# An antibody Fv against a DUF4279 protein, swap by swap

The target was a DUF4279 domain-containing protein from Mycobacteriales.

Target sequence: MTAKADLEGWATTIRAMVVVTGSFDPAVFTRAASLVPTRTWRAGDPRSPRLPFGCDGWKIDLGERRAAHLEAEADRLFAALSPSGDAFRAAVGSMGLSAQAAFAVFVDGRQRPSVGLRSDQIARLAELGMGLDVDVV

Starting Fv, numbered sequentially along each chain: VH: EVQLVESGGNLVQPGGSLRLSCEVSGFNFMFYAMSWVRQAPGQGLEWLSIIDDDNDANYAESVKDRFTISRPDSKNTLYLQMNSLRAEDTGTYFCARFVEMGGKVKSVWGQGTTVTVSS VL: DIQMTQSPSSLSASVGDRVTITCQASQDINKYLNWYQQKPGKAPKLLIYGASKLETGVSSKFSGSGSGTHFTLTISSLQPEDIATYYCQQLQENRISFGGGTKVEIK

A model of the two together, with the target as the first chain:
Amino acid sequence: MTAKADLEGWATTIRAMVVVTGSFDPAVFTRAASLVPTRTWRAGDPRSPRLPFGCDGWKIDLGERRAAHLEAEADRLFAALSPSGDAFRAAVGSMGLSAQAAFAVFVDGRQRPSVGLRSDQIARLAELGMGLDVDVV
Amino acid sequence: EVQLVESGGNLVQPGGSLRLSCEVSGFNFMFYAMSWVRQAPGQGLEWLSIIDDDNDANYAESVKDRFTISRPDSKNTLYLQMNSLRAEDTGTYFCARFVEMGGKVKSVWGQGTTVTVSS
Amino acid sequence: DIQMTQSPSSLSASVGDRVTITCQASQDINKYLNWYQQKPGKAPKLLIYGASKLETGVSSKFSGSGSGTHFTLTISSLQPEDIATYYCQQLQENRISFGGGTKVEIK
Repeated sequence: MTAKADLEGWATTIRAMVVVTGSFDPAVFTRAASLVPTRTWRAGDPRSPRLPFGCDGWKIDLGERRAAHLEAEADRLFAALSPSGDAFRAAVGSMGLSAQAAFAVFVDGRQRPSVGLRSDQIARLAELGMGLDVDVV
Repeated sequence: EVQLVESGGNLVQPGGSLRLSCEVSGFNFMFYAMSWVRQAPGQGLEWLSIIDDDNDANYAESVKDRFTISRPDSKNTLYLQMNSLRAEDTGTYFCARFVEMGGKVKSVWGQGTTVTVSS
Repeated sequence: DIQMTQSPSSLSASVGDRVTITCQASQDINKYLNWYQQKPGKAPKLLIYGASKLETGVSSKFSGSGSGTHFTLTISSLQPEDIATYYCQQLQENRISFGGGTKVEIK
């Protein structure tokens, strides 16, 4: 087996998501932000199964990929928003919503993650009106 | 620090109802699957229910008509509503967070709450 | 649902012995198999995930192997602190099942 095969068995992954919550019509937000969500929901909306949500929501789930550095995954998240970043920010602000850049870091024991961000990335979150949420699991 | 704390276990008569709670902290509750698992005295672990980050829930066949899992966003609390309780529902009920990425699964567990169904 | 069959249901071994526990799935579950240790009155503790990967903070005396339908957990040198019940577990399509457990004791 090559060293590459060993790394595939021991690989940290990062899931990245944009999540917007509050009291709003997600279809209106979609048009205002000019971005296509992967999922939306309404407060009290029963799903099968029959669980209501506590708030309205809109998200882009960018999924997981093999990564050990949050820095690169933050850039991936920003790229997903960049066609409409100003519209996104304006919609979040005008509709009074909460927006989060959320990351889940699934640590595979042989590969230590880096969860640092560059100063320009922190500035970009502020420009987009987004909080940051990082879970290391 | 990740914490899961179950409560609401009690003595209840057959046919009765009970709602268990699991208070969570130290992680973003809405981004992970949450599950209930029970253990009868001296017996093994039995999965009961799971709810994923899209609020899609699944249930073990033995409980799907009687138990309901839920998690309201604003409270960091997972619930298990148990109806039509039977003696075989007696046991310790654990709350657990399950994280699946790339097929690999990690879990963190609470300490459990005890339910006794007896006349 | 996927049935998980563990064997043996109990075992007794001497301090220092190598202990092997097996788990068989009713259908192919790839490497998506967890092992847990549970001491009396305590919650289960994750030892091994992905069939062979040690969770953070778990002693390297524990090792796992297998894929498909047949899996093993090995304790390289049994000590008194390893007295516990051990469970295998799978999760696929948001459904979970556990093996029946293996109770490990010291002679």

All structures and binding effects described here were computed rather than measured.

## CDR-H1 and the target's strands

The first mutant was H:F31->V (H: and L: mark the heavy and light chains, and target residues have no prefix). The phenylalanine lay against M17, V19 and A102, a hydrophobic patch on the target's strands. The binder bearing valine was predicted to engage the target far less tightly than the running best, then the starting design. No reliable binding geometry emerged, so the loss cannot be traced to particular contacts.

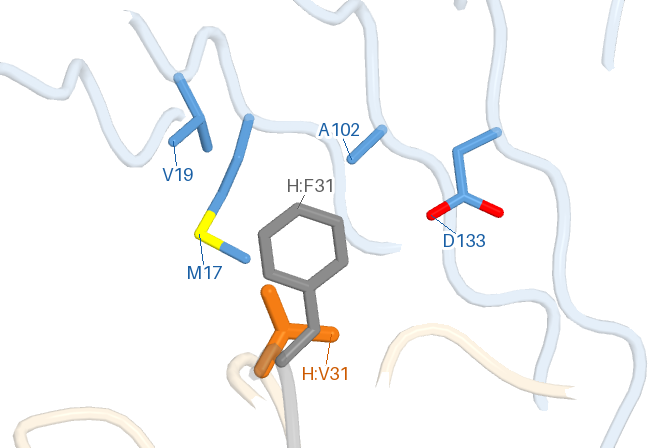
H:F31->V near M17, V19, A102 and D133, with the old side chain gray, the new one orange and target residues blue. The close-ups each come from a single predicted structure, whose polar contacts are dashed; the text goes by what most predictions agree on, which may be fewer bonds.

## The base of CDR-H3

H:K106->M replaced a lysine that leaned on F106 and hydrogen-bonded to the V107 backbone. In the predictions, this mutant greatly underperformed the running best and could not be placed reliably. Methionine has a long, greasy chain but no hydrogen-bond donor, suggesting that the lysine's charged tip mattered.

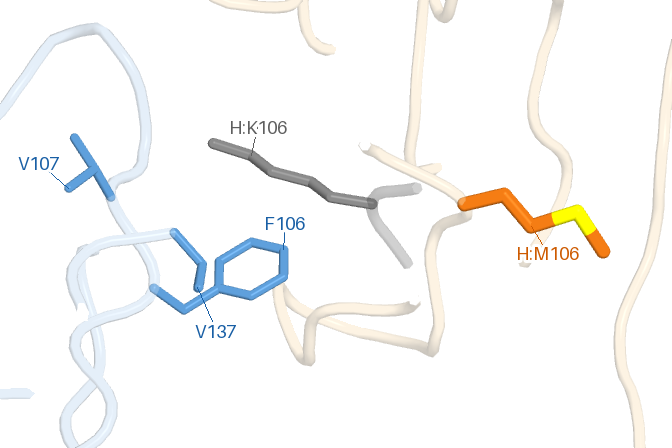
H:K106->M laid onto the earlier pose, beside F106, V107 and V137.

The next mutant paired H:K106->V, at the same lysine, with H:R97->V, at an arginine that only grazed V137. Relative to the running best, predicted binding was far worse, and the complex was uncertain. Valine cannot make the lysine's hydrogen bond either, though either swap could have been responsible.

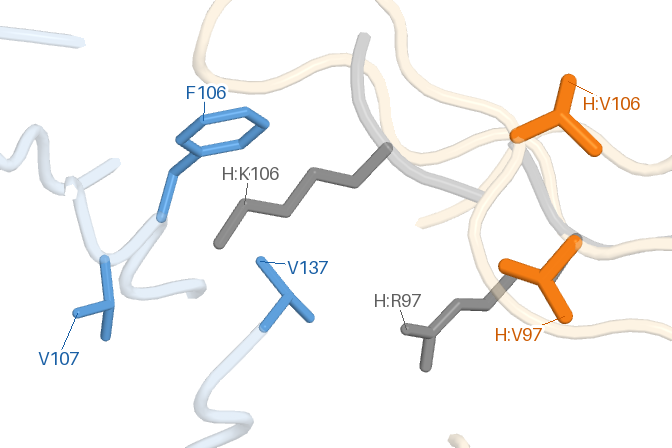
H:K106->V and H:R97->V laid onto the earlier pose, beside F106, V107 and V137.

H:R97->F and H:V105->L changed residues that just brushed V137 and F106, respectively. Binding was expected to be much weaker than the running best's. No trustworthy pose emerged, and the two effects could not be separated.

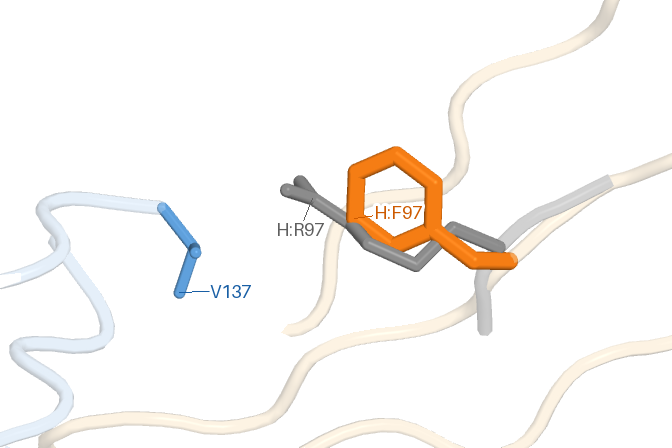
H:R97->F laid onto the earlier pose, beside V137.

H:R97->Q changed the arginine near V137 alone. This mutant was modelled to bind far less avidly than the running best, again without a dependable pose. So faint a contact does not explain the drop; the arginine may instead have supported the shape of CDR-H3.

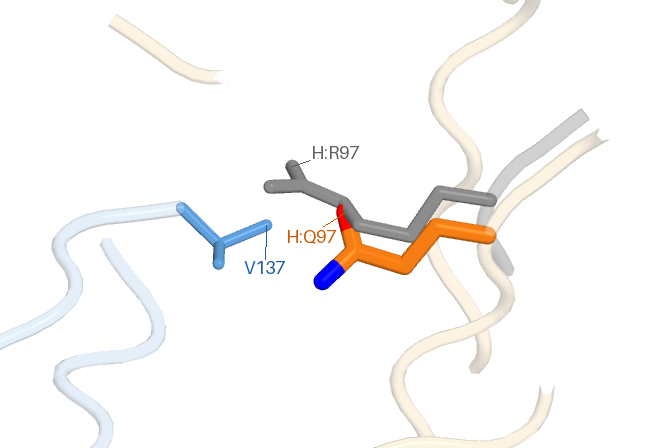
H:R97->Q beside V137.

## CDR-L2 and the target's loops

L:K53->R replaced a lysine that touched G9, W10 and D108, hydrogen-bonded to the G9 backbone and formed a salt bridge with D108. The binder bearing arginine was predicted to engage the target more tightly than the running best, and the swap was carried forward. Arginine kept the W10 contact and the salt bridge, but the G9 bond disappeared, as did a bridge from H:D56 to R47. Its broad, flat charged group may suit D108 better, although the contacts show no clear cause.

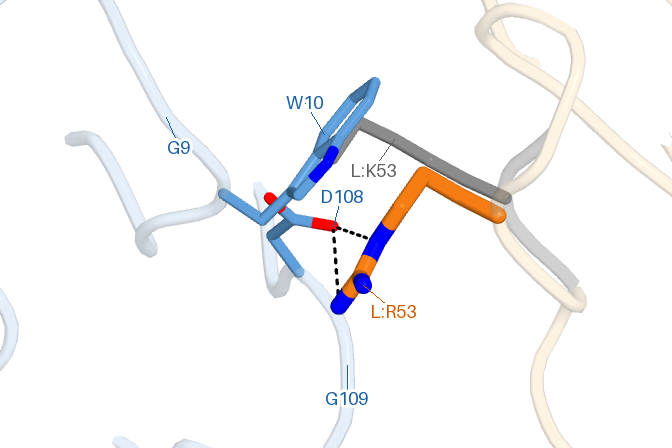
L:K53->R among G9, W10, D108 and G109.

## The heavy-chain loops across the site

H:F31->I came with H:Y59->F. In the running best, the H:F31 ring now met R15, M17, A102, F103 and A104, while H:Y59 skimmed R50. By prediction, the pair underperformed the running best. Isoleucine touched M17 and made a backbone hydrogen bond to R15, and H:F59 had no lasting contact. Reduced coverage of the strands may have outweighed salt bridges gained by H:D53 and H:D56, but neither swap was tried alone.

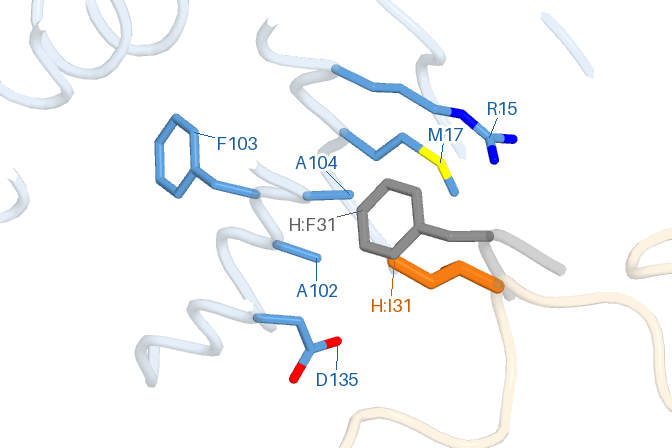
H:F31->I near R15, M17, A102, F103 and A104.

H:K104->I altered a CDR-H3 lysine that rested against W10 and F106, hydrogen-bonded to the A11 backbone and paired with D108's charge. Relative to the running best, computed binding was worse. The pose shifted, and isoleucine retained only F106. The lost polar contacts plausibly cost something in this setting.

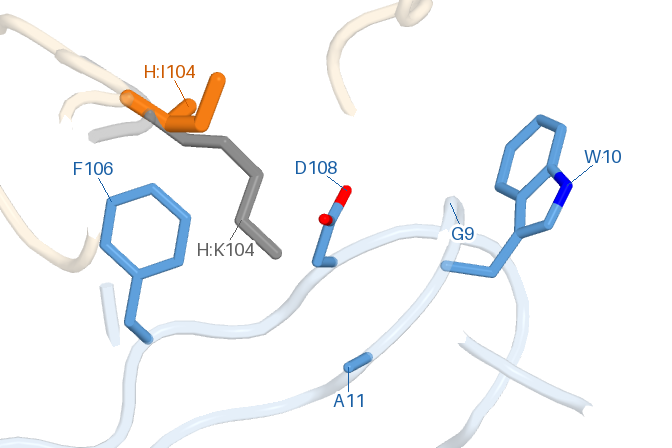
H:K104->I near W10, A11, F106 and D108.

In CDR-H2, H:N55->Y enlarged a residue lying against F53. Binding was expected to be about on par with the running best's, and the swap was not kept. Tyrosine still met only F53, so the ring apparently added little, despite new hydrogen bonds elsewhere from H:K106 and L:Y49.

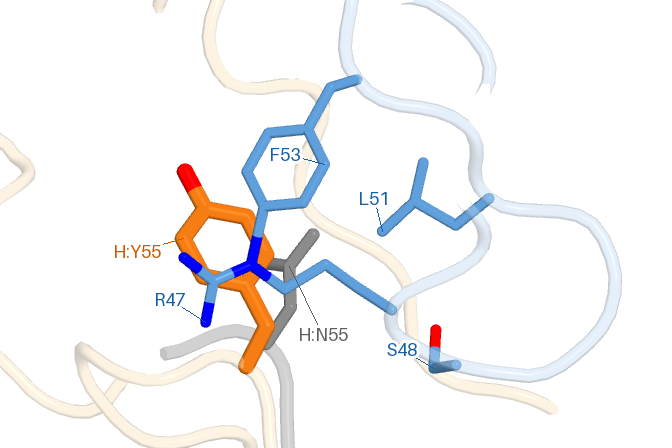
H:N55->Y near R47, S48, L51 and F53.

H:D54->N neutralized an aspartate that formed salt bridges with R39 and K59, and also held R39 through packing and a backbone hydrogen bond. The mutant was predicted to bind about as avidly as the running best. In a shifted pose, asparagine gave up the bridges, kept the other R39 contacts and hydrogen-bonded to K59. The charge seemed dispensable.

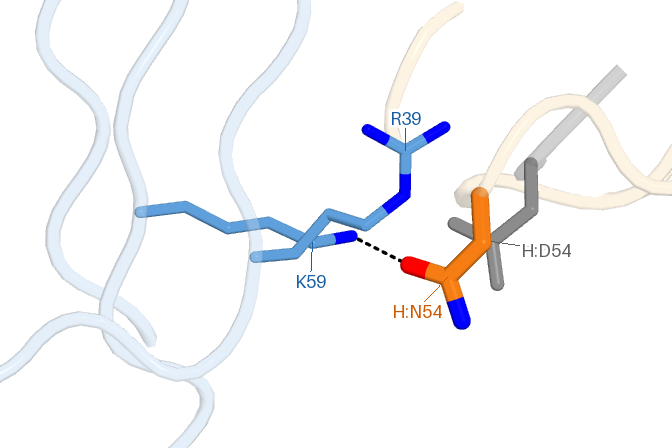
H:D54->N beside R39 and K59.

H:D54->E lengthened that same partner of R39 and K59 while preserving its charge. The binder bearing glutamate was modelled to engage the target about as tightly as the running best. It kept the packing and salt bridge with R39 but lost the backbone bond and the K59 bridge. A polar residue against R39 may be enough; neither swap here was retained.

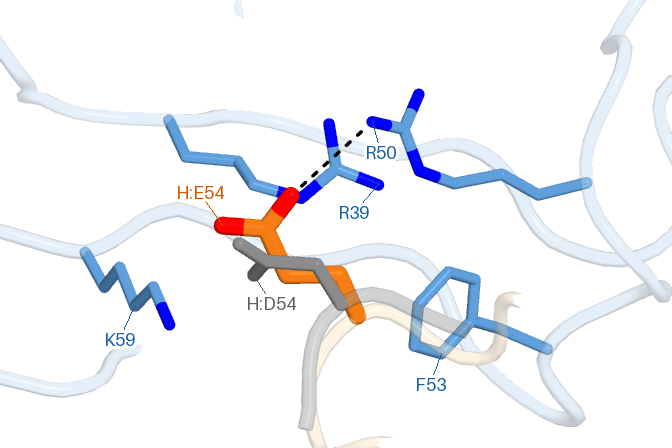
H:D54->E near R39, R50, F53 and K59.

H:F31->V returned alongside H:K104->L, changing both the ring over M17 and A102 and the lysine bridging to D108. In the predictions, this binder performed much like the running best, which stayed in place. Valine touched only M17, and leucine only F106. The pose shifted, with H:Y32 gaining A104, H:D53 bridging to K59 and H:K106 bonding to the V137 backbone, while some other contacts vanished. That rearrangement may have compensated, but it does not clearly explain the contrast with earlier swaps at these positions. Their effects appeared to depend on the surrounding sequence.

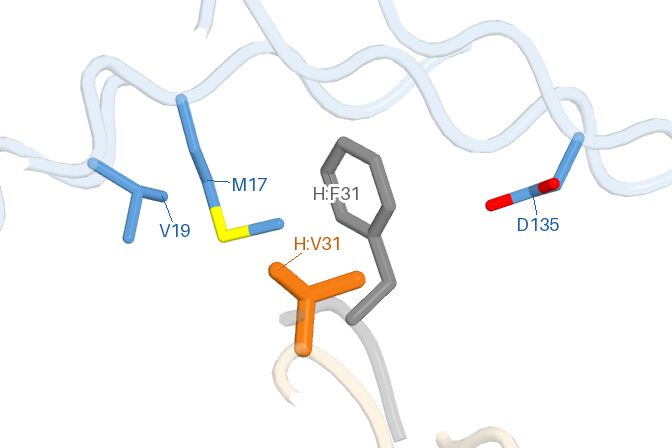
H:F31->V near M17, V19 and D135, with the old binder laid onto the new pose.

H:D53->L and L:Y49->M replaced an aspartate salt-bridged to R15 and a framework tyrosine that touched F106 and hydrogen-bonded to D108. Relative to the running best, predicted binding was worse. The pose moved, leaving leucine only glancing contacts and methionine against W10. Both swaps removed polar partners of charged target residues, so either could have contributed.

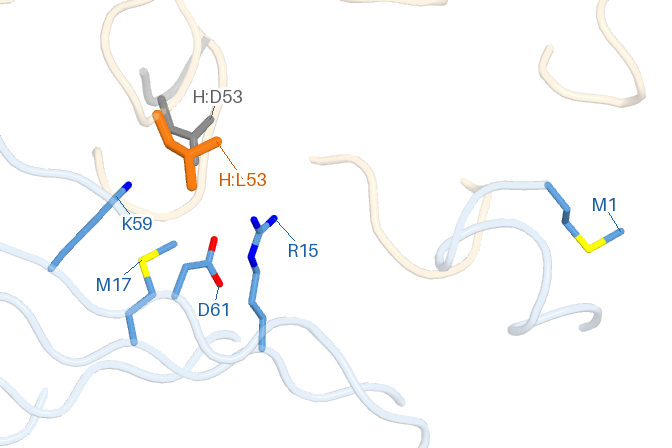
H:D53->L near R15, M17, K59 and D61.

H:M101->Y changed a CDR-H3 methionine nestled among T13, I14, R15, E64 and F106. Binding was expected to be weaker than the running best's. Tyrosine kept R15, E64 and F106 but lost T13 and I14. A flexible chain probably follows this surface better than a rigid ring.

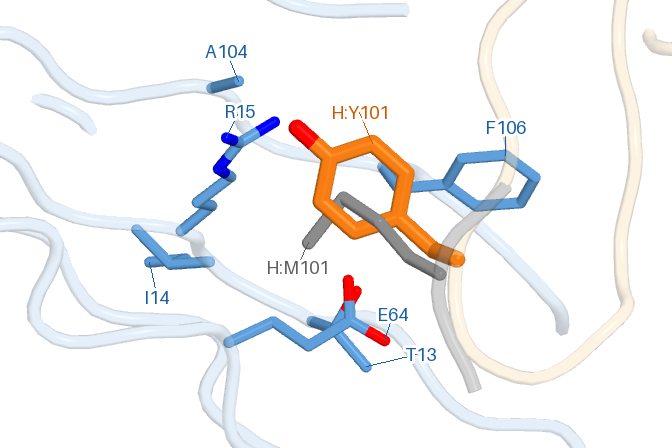
H:M101->Y among T13, I14, R15, E64 and F106.

## In and around CDR-H1

H:F31->Y added a hydroxyl to the ring contacting R15, M17, A102, F103 and A104. This mutant was predicted to bind more avidly than the running best and took its place. Tyrosine covered M17, V19, A102 and D133 and hydrogen-bonded to D133, while nearby H:N28 gained contacts with D135. It likely suited a hydrophobic patch with an acidic rim, offering a ring to one and a hydroxyl to the other.

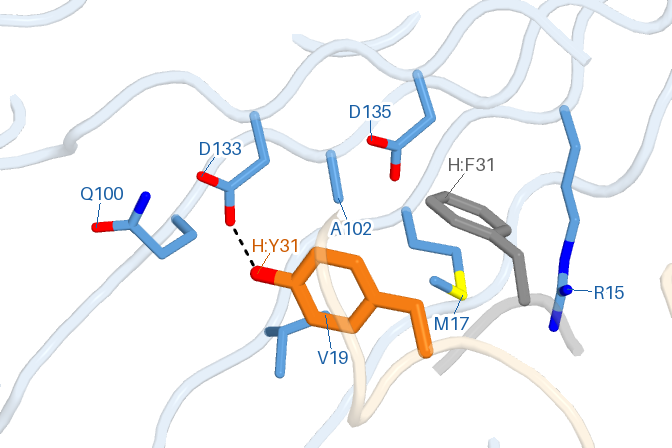
H:F31->Y near M17, V19, A102, D133 and D135.

H:F29->I and, in CDR-L2, L:E55->M changed residues with no persistent target contact. By prediction, the pair outperformed the running best, and both were carried forward. Neither new residue held the target steadily, but H:D53 gained a bridge to K59 and H:K104 settled against D108, while H:N28 lost contacts with D133 and D135. The benefit was presumably indirect, perhaps through loop positioning, and cannot be assigned to either swap.

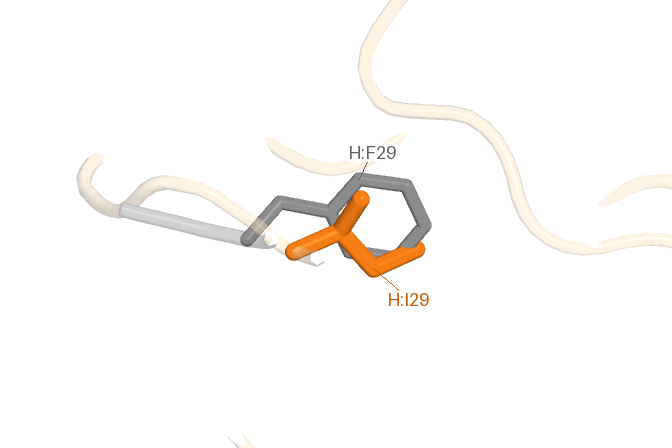
H:F29->I, with no target residue close enough to be drawn.

H:Y31->K replaced the tyrosine that covered M17, V19 and A102 and hydrogen-bonded to D133 and, through its backbone, R15. In the predictions, this binder greatly underperformed the running best. Lysine kept A102 and formed salt bridges with D133 and D135, but left M17, V19 and R15. The new charge pairs apparently could not make up for the ring's fit.

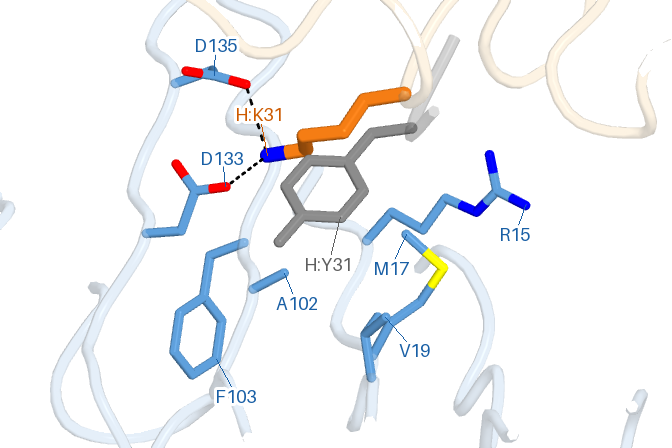
H:Y31->K near R15, M17, V19, A102, D133 and D135.

## The whole interface

The best design combined H:F29->I, H:F31->Y, L:K53->R and L:E55->M. It was predicted to bind far better than the start, with a confidently modelled interface.

Final sequence: VH: EVQLVESGGNLVQPGGSLRLSCEVSGFNIMYYAMSWVRQAPGQGLEWLSIIDDDNDANYAESVKDRFTISRPDSKNTLYLQMNSLRAEDTGTYFCARFVEMGGKVKSVWGQGTTVTVSS VL: DIQMTQSPSSLSASVGDRVTITCQASQDINKYLNWYQQKPGKAPKLLIYGASRLMTGVSSKFSGSGSGTHFTLTISSLQPEDIATYYCQQLQENRISFGGGTKVEIK

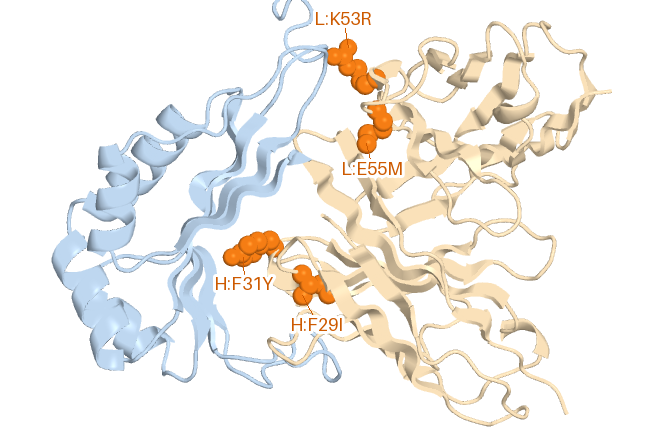
The final complex, with the target pale blue, the binder pale orange and side chains that differ from the start as orange spheres.

On the target's strands, the predictions favored tyrosine at H:31, covering M17, V19 and A102 while bonding to D133, and flexible methionine at H:101. H:Y32 and H:V99 also made contacts there but were never varied. Around F106 and D108, the preference was for long, positive side chains, namely H:K104, H:K106 and L:R53, supported by L:Y49. CDR-H2 met R39 and K59 with aspartates at H:53 and H:54, though H:54 accepted asparagine or glutamate and H:55 accepted tyrosine. Away from direct contact, H:I29 and L:M55 were favored as a pair.

The predictions argued against replacing H:R97 or H:K106, putting tyrosine at H:101 or lysine at H:31, and stripping the polar groups from H:53 and L:49 together. Aliphatic residues at H:31 and H:104 were risky, at best breaking even in combination. Overall, they favored side chains that cover this target's hydrophobic surface while also offering a polar group to its edges.